# Tuning a minibinder against an FHA domain-containing protein

The target is an FHA domain-containing protein from a Candidatus Melainabacteria bacterium, possibly just one domain of it.

Target sequence: MPNSQVYLVLSETNEMFAITCPATIGSDRKSDVVLEHPYPEPIQVSITEADGKYQAKIEQGSFKAKSKIGIFPITVWTTINGKPLKSDMPLEEGDCLKIGENIYWFTLNAHDPPV

Starting design, a 76-residue minibinder: SERRRRERRVARLRRELRALRARLEGGARLDPDEARAALRLLGDFARDQFELGREIPEEDQDVLKEIFREAMRALA

In silico complex, binder last:
Amino acid sequence: MPNSQVYLVLSETNEMFAITCPATIGSDRKSDVVLEHPYPEPIQVSITEADGKYQAKIEQGSFKAKSKIGIFPITVWTTINGKPLKSDMPLEEGDCLKIGENIYWFTLNAHDPPV
Amino acid sequence: SERRRRERRVARLRRELRALRARLEGGARLDPDEARAALRLLGDFARDQFELGREIPEEDQDVLKEIFREAMRALA
């Protein structure tokens, strides 16, 4: 039986989000996973599955954005393992998906989060 | 400087993660509390690397993935 359910583990809290591909992560409240920390512009990342392989891409927004905090702007990035998400990129077990200040670990294994 | 402190922290975290990976390869398994601590180490390392504007090198990715796999097993 095919299983397109995957999980994102928020690094900060270890909270696990179960999602079914195709799924969205982003600033929009209708996203399957809504960012806990804001991104300086609207952003939506999708995770899709084909033939047991997963890919992520930015559907809306940019992998690089400027945060307007104080007088010195800070560049905020969207990456997989630190590599900017410029186009479709493979996403594998244990990869680190960063969307600005939101850092997720990607996993295919279904585990209940501990309390 | 802030960058210097972050670089020192990354170096320390890398050593801790490599030491943990070596223990796992030697047969150690994590209990749930150790797994949570391991996940915190992973997150701290990744965050500091990204704040320095760095990718996680493939060698380090292998270390992190091995630890992550064990931590998730322990928390299942």

All structures and binding effects here come from computation, not from experiment.

The binder rests its second and third helices against the target's strands and neighbouring loops. Binder residues Leu42, Ala46, Leu64 and Phe68 surround the target's Trp105, while binder Phe50 lies among the target's Asn81, Gly82, Cys96, Lys98 and Ile103. The loop between these helices runs past the target's Asn81, and the binder's C-terminal end reaches the target's His111. Each step makes substitutions in the current lead, the best binder design so far.

## Step 1

Asparagine in place of Lys65 is predicted to weaken binding greatly. From helix 3, the lysine lies against the target's Gly94 and forms a salt bridge with its Asp95. The variant has no reliable pose, probably because short, neutral asparagine cannot replace that charge pair.

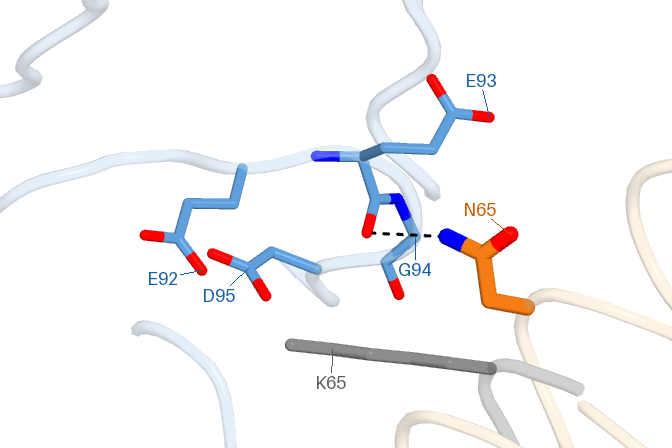
Asparagine (orange) in place of Lys65 (gray), with the target's Glu92, Glu93, Gly94 and Asp95 in blue. Here and below, any dashes link polar atoms that lie close in one sampled model; only those that persist from model to model count as bonds in the text.

## Step 2

Serine in place of Ile56 and alanine in place of Met72 give a large predicted loss. Ile56, in the connecting loop, rests on the target's Asn81 and shares a backbone hydrogen bond with it; Met72 meets the target's His111. Both substitutions remove nonpolar surface, and either could explain why the binder's placement becomes uncertain.

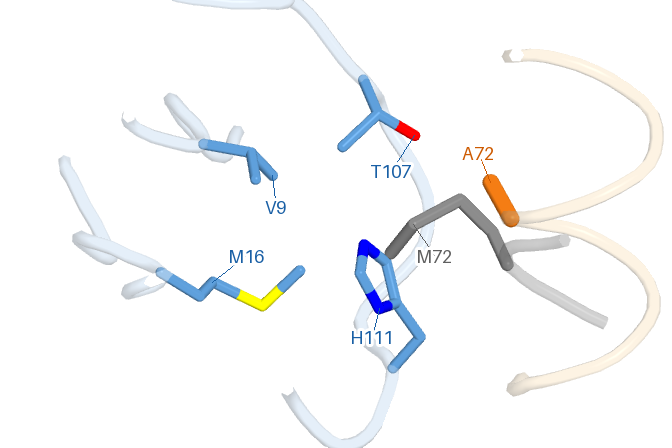
Alanine in place of Met72, near the target's Val9, Met16, Thr107 and His111.

## Step 3

With tyrosine in place of Phe68 and glutamine in place of Ala76, the design is far less likely to bind, by the model. Phe68 covers the target's Gly94, Trp105 and Thr107, and the terminal Ala76 touches its His111. No dependable complex emerges. Burying a hydroxyl may be costly, but so may enlarging the last residue.

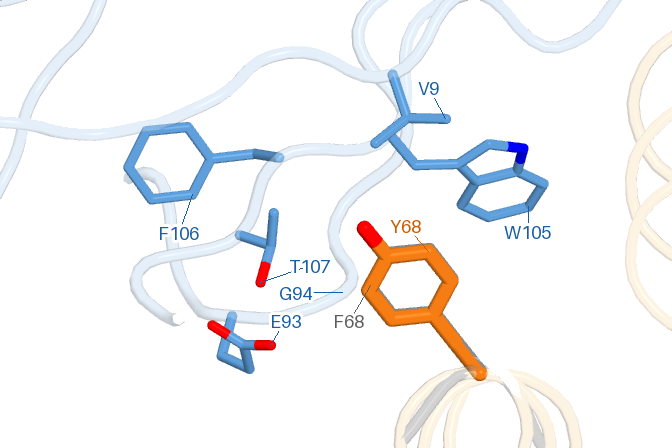
Tyrosine in place of Phe68, overlaid on the earlier pose beside the target's Gly94, Trp105 and Thr107.

## Step 4

Threonine in place of Ile56 brings a large predicted loss. The model can no longer place the binder with confidence. Threonine keeps isoleucine's branching and could in principle make the same backbone hydrogen bond, which suggests that the larger nonpolar side chain helps seat the loop on the target's Asn81.

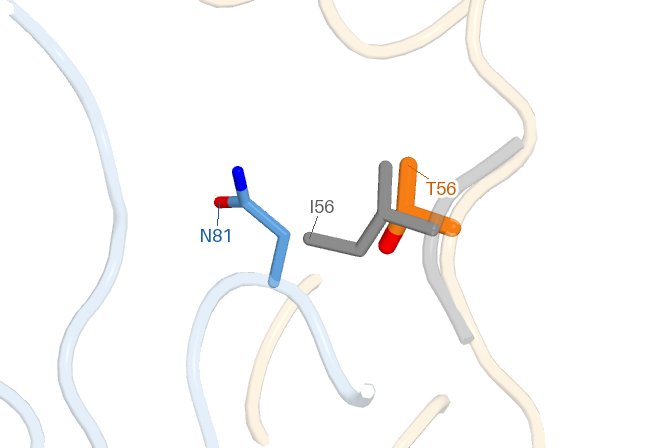
Threonine in place of Ile56, overlaid on the earlier pose beside the target's Asn81.

## Step 5

Tyrosine in place of Phe50, arginine in place of Gln61 and isoleucine in place of Met72 are together predicted to weaken binding sharply. They alter the ring that spans the target's Cys96, Lys98 and Ile103, a hydrogen-bond partner of its Asn81, and a contact with its His111. With no trustworthy pose, the three effects cannot be separated.

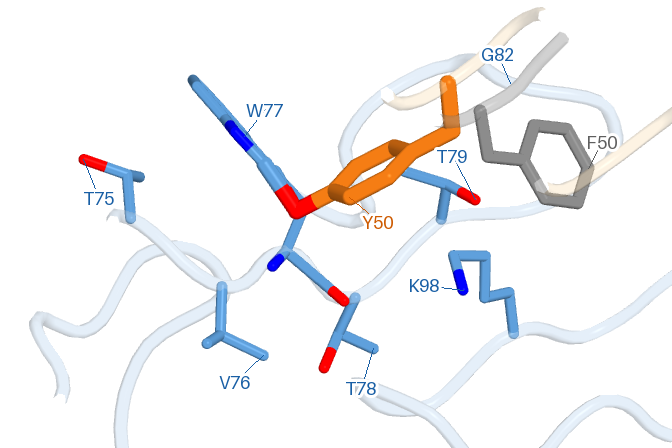
Tyrosine in place of Phe50, with the target's Val76, Trp77, Gly82 and Lys98.

## Step 6

Leucine in place of Gln61 leaves predicted binding about the same, and is not carried forward. This helix 3 position gives up its hydrogen bond to the target's Asn81 but still leans on that residue, so the bond appears dispensable. Binder Ala76 also loses contact with the target's His111.

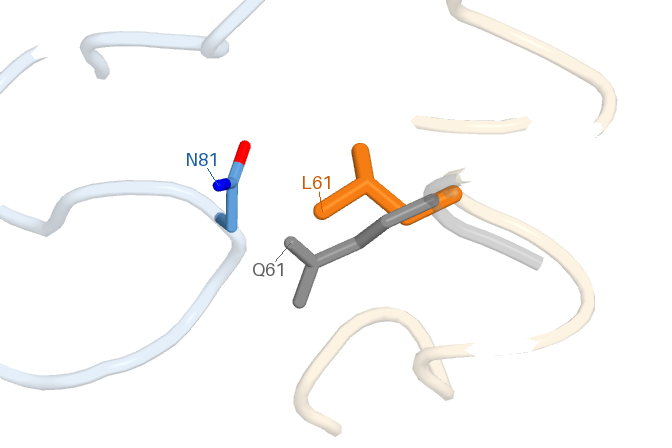
Leucine in place of Gln61, next to the target's Asn81.

## Step 7

Serine in place of Arg54 and histidine in place of Phe68 produce a large predicted loss. The docking becomes unreliable. Arg54, in the loop, only grazes the target's Gly82, so the more polar ring beside the target's Trp105 is the likelier cause, though it is not tested alone.

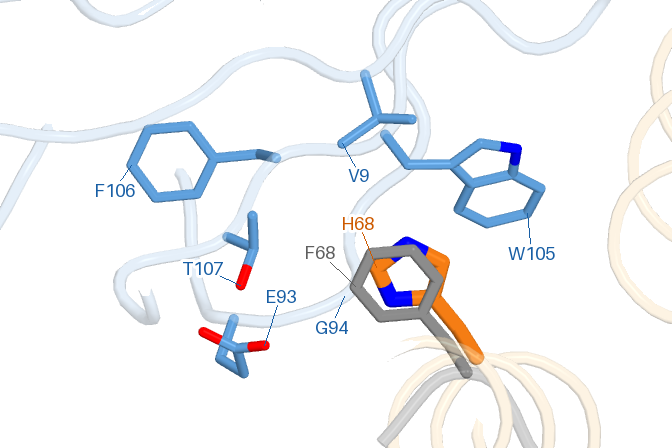
Histidine in place of Phe68, near the target's Gly94, Trp105 and Thr107.

## Step 8

Tyrosine in place of Phe50, proline in place of Glu55 and arginine in place of Lys65 make binding much less likely, by the model. In the current lead, Glu55 lies along the target's Gly82 and Lys83; the variant finds no convincing position. Proline may distort the loop, tyrosine adds a hydroxyl to a packed ring, and arginine keeps the charge but changes its geometry. Any could contribute.

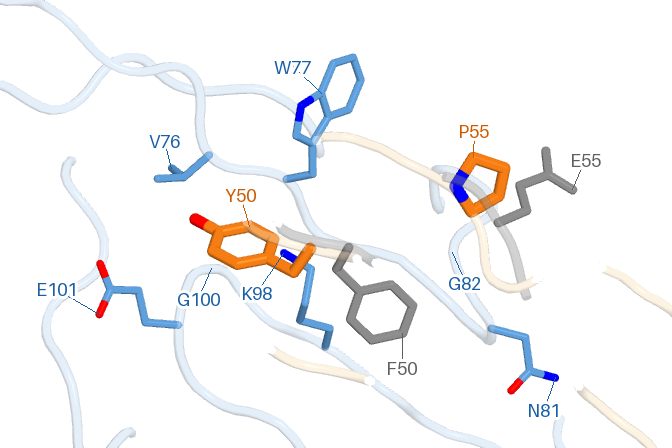
Tyrosine in place of Phe50 and proline in place of Glu55, with the target's Asn81, Gly82 and Lys98.

## Step 9

Leucine in place of Ala76 is predicted to weaken binding greatly. The last residue trades the target's His111 for its Met16 and Ala110. Elsewhere, binder Arg47 gains a salt bridge with the target's Glu101, and binder Met72 reaches the target's Val9. These contacts look favorable and do not explain the loss.

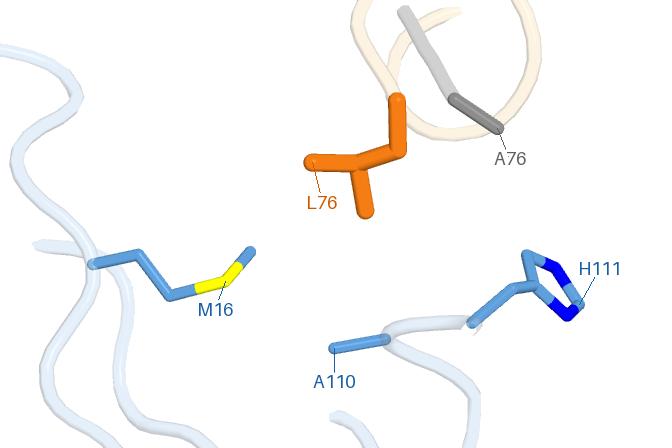
Leucine in place of Ala76, beside the target's Met16, Ala110 and His111.

## Step 10

Valine in place of Gln49 is predicted to strengthen binding, and this variant becomes the current lead. Neither residue at this helix 2 position holds a steady contact with the target. The benefit may be indirect, perhaps through the binder's own packing next to Phe50.

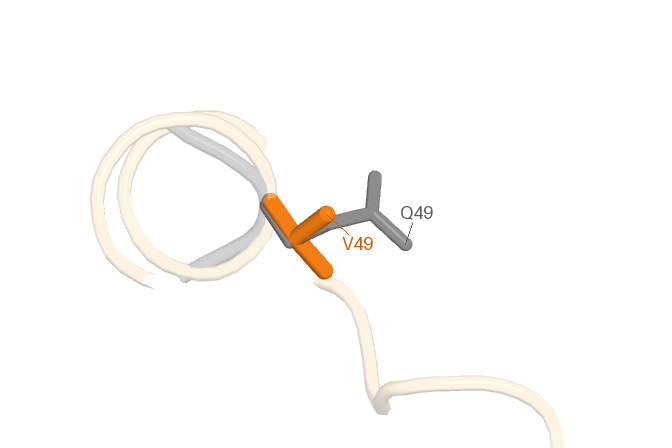
Valine in place of Gln49, with no target residue close enough to draw.

## Step 11

Leucine in place of Lys65, lysine in place of Phe68 and arginine in place of Ala76 give a large predicted loss. No well-defined complex remains. The substitutions remove the salt-bridge partner of the target's Asp95, swap the ring on its Trp105 for a charge, and enlarge a residue that only brushes its His111. Each is a plausible cost.

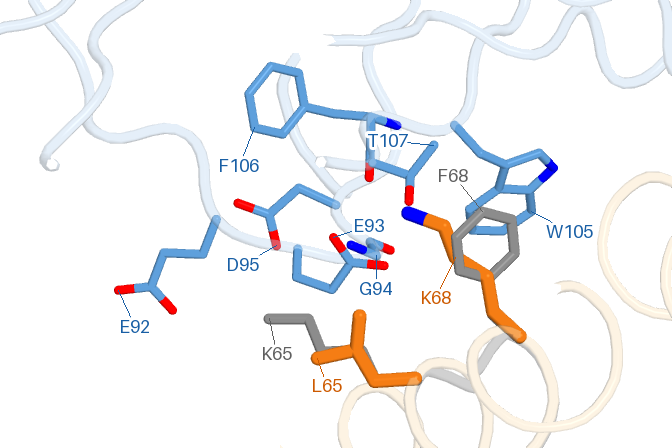
Leucine in place of Lys65 and lysine in place of Phe68, overlaid on the earlier pose near the target's Asp95 and Trp105.

## Step 12

With isoleucine in place of Leu42 and methionine in place of Leu64, predicted binding weakens sharply. Both new side chains still touch the target's Trp105, but binder Ala46 no longer does. Since both substitutions stay nonpolar, the fit around this tryptophan seems to depend on shape as well as hydrophobicity.

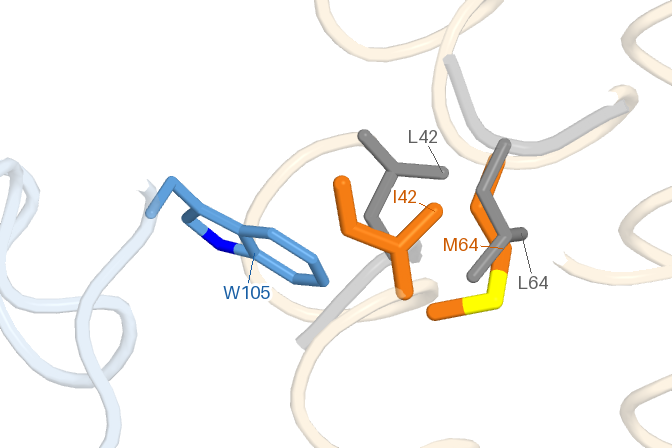
Isoleucine in place of Leu42 and methionine in place of Leu64, around the target's Trp105.

## Step 13

Valine in place of Arg47 and phenylalanine in place of Met72 leave the design far less likely to bind, by the model. Valine hardly reaches the target's Ile103, on which arginine rests. Phenylalanine turns glancing contacts with the target's Val9, Met16 and His111 into fuller ones. The cost could lie in the lost packing, valine's poor suitability for helices or the ring's bulk.

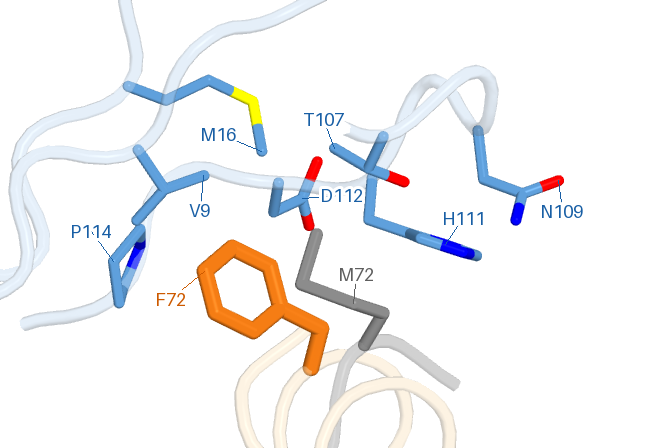
Phenylalanine in place of Met72, near the target's Val9, Met16 and His111.

## Step 14

Tyrosine in place of Phe50, leucine in place of Phe68 and histidine in place of Ala76 bring a large predicted loss. The rings on the target's Ile103 and Trp105 change together with the binder's terminus, and the pose becomes uncertain. Tyr50 again accompanies a loss, but its own share remains unknown.

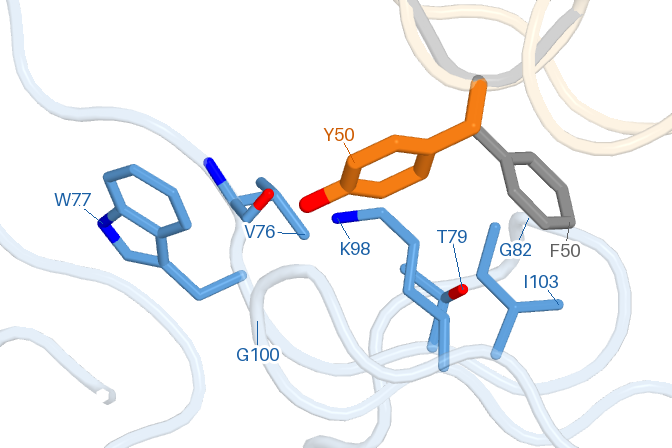
Tyrosine in place of Phe50, overlaid on the earlier pose near the target's Gly82, Lys98 and Ile103.

## Step 15

Glutamate in place of Arg47 is predicted to weaken binding. Both side chains lie against the target's Ile103, so charge is a likelier explanation than packing. The target's Glu12 is nearby and may repel an acidic residue on this part of helix 2.

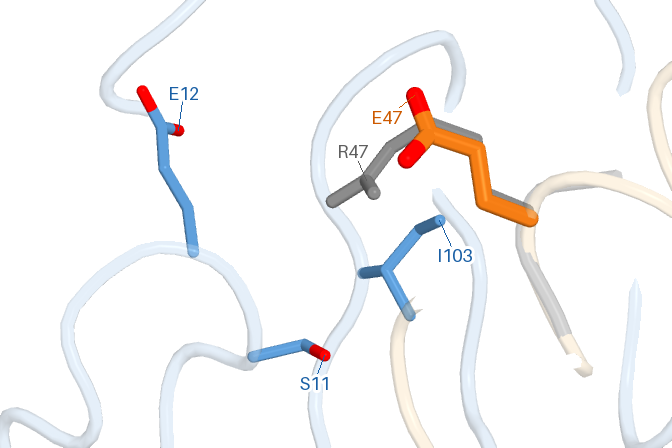
Glutamate in place of Arg47, with the target's Ser11, Glu12 and Ile103.

## Step 16

Serine in place of Met72 causes a large predicted loss. In the current lead, methionine skims the target's Val9, Met16, Ala110 and His111; serine keeps only a faint touch on that histidine. Even loose nonpolar cover may matter over this mostly hydrophobic patch, and serine may also destabilize helix 3.

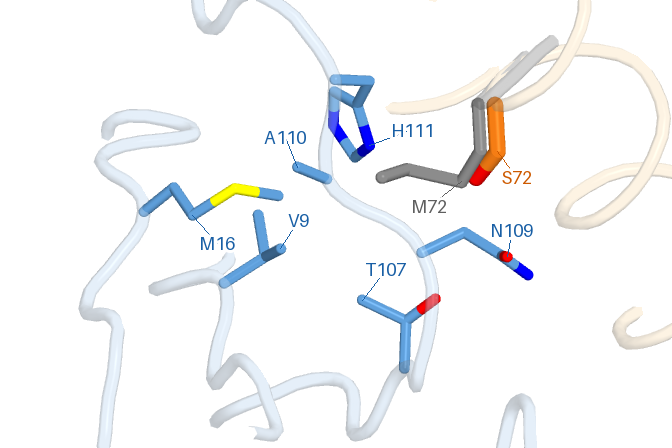
Serine in place of Met72, near the target's Val9, Met16, Ala110 and His111.

## Step 17

Alanine in place of Arg15 and histidine in place of Gly43 yield a predicted gain, and both join Val49 in the current lead. Gly43, on helix 2, scarcely meets the target's Ser11 and Trp105. Histidine hydrogen-bonds to the target's Ser11 and settles against both it and the adjacent Glu12. These new contacts are a plausible cause, although position 15, on helix 1 and without steady target contact, could help indirectly.

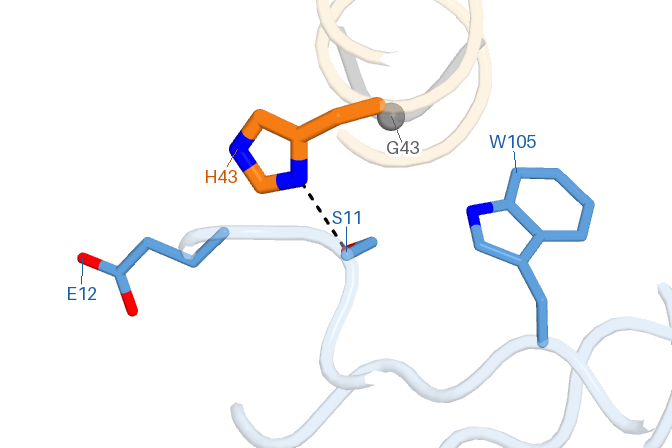
Histidine in place of Gly43, beside the target's Ser11, Glu12 and Trp105.

## Step 18

Leucine in place of Ala46, threonine in place of Asp62 and isoleucine in place of Met72 make the design more likely to bind, by the model. All three enter the current lead. Where alanine touches only the target's Trp105, leucine also reaches its Cys96 and Ile103. Position 72 shifts from the target's His111 to its Ala110, and position 62 has no lasting target contact either way.

Binder Phe68 exchanges the target's Gly94 for its Val9, binder Phe50 leaves the target's Cys96, and binder Arg40 loses a hydrogen bond to the target's Glu12 backbone. Fuller hydrophobic packing by Leu46 could explain the gain, but no substitution is isolated.

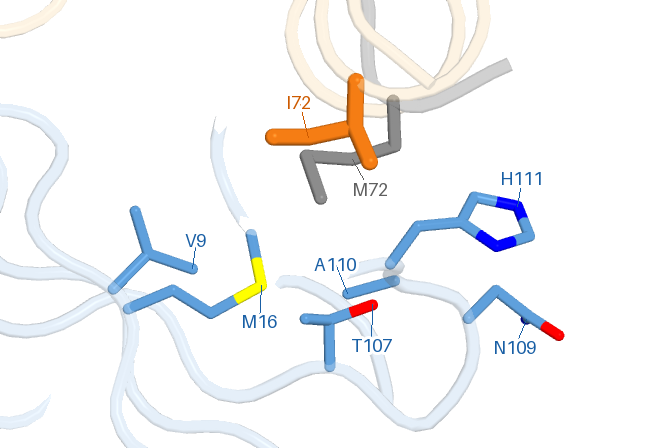
Isoleucine in place of Met72, near the target's Val9, Met16, Ala110 and His111.

## Step 19

Lysine in place of Arg36, alanine in place of Leu39 and leucine in place of Phe50 leave predicted binding essentially unchanged, so the current lead stays. Position 36 makes no steady target contact. Ala39 only grazes the target's Ser11 and Asn14, while binder Leu75 picks up that asparagine, possibly compensating for Leu39. Leu50 keeps the target's Lys98 and Ile103 but loses its Asn81 and Gly82, suggesting that a ring is not essential in this background.

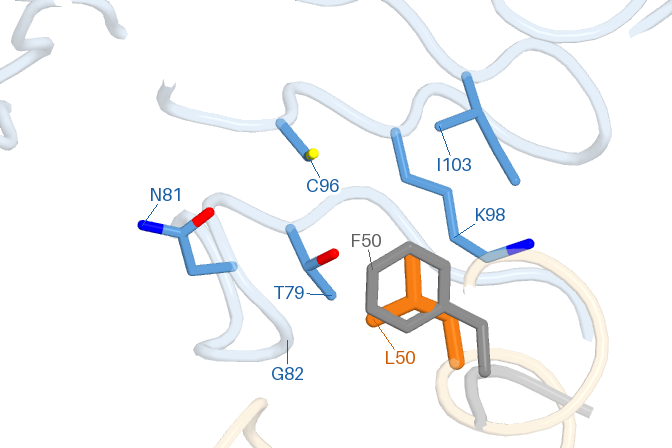
Leucine in place of Phe50, with the target's Asn81, Gly82, Lys98 and Ile103.

## The resulting design

The best design is that of step 18, with a large predicted gain over the start. It carries Ala15, His43, Leu46, Val49, Thr62 and Ile72.

Final sequence: SERRRRERRVARLRAELRALRARLEGGARLDPDEARAALRLLHDFLRDVFELGREIPEEDQTVLKEIFREAIRALA

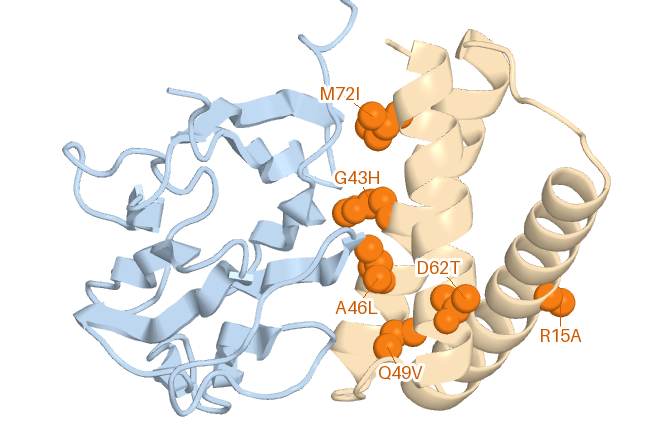
The whole final complex, with the target in pale blue, the binder in pale orange and side chains that differ from the start as orange spheres.

## What this target wants from a binder

The predictions favor a closely fitted nonpolar cluster around the target's Trp105, made of binder Leu42, Leu46, Leu64 and Phe68. Binder position 50 suits phenylalanine against the target's Lys98 and Ile103, with leucine tolerated in one combination. Position 72 suits methionine or isoleucine near the target's Ala110 and His111.

Around that core, the model favors binder Lys65 paired with the target's Asp95, and binder Ile56 on the target's Asn81, each supported by a single substitution. Binder His43, hydrogen-bonded to the target's Ser11 and Glu12 backbone, belongs to a favorable pair of substitutions. Binder Val49 helps without steady contact, and position 61 accepts glutamine or leucine.

On the binder, the predictions argue most directly against asparagine at 65, threonine at 56, serine at 72, leucine in place of the small Ala76 and, less strongly, glutamate at 47. Tyrosine at 50, replacing Phe68 and reshaping Leu42 and Leu64 also look unfavorable, though that evidence comes only from combined substitutions.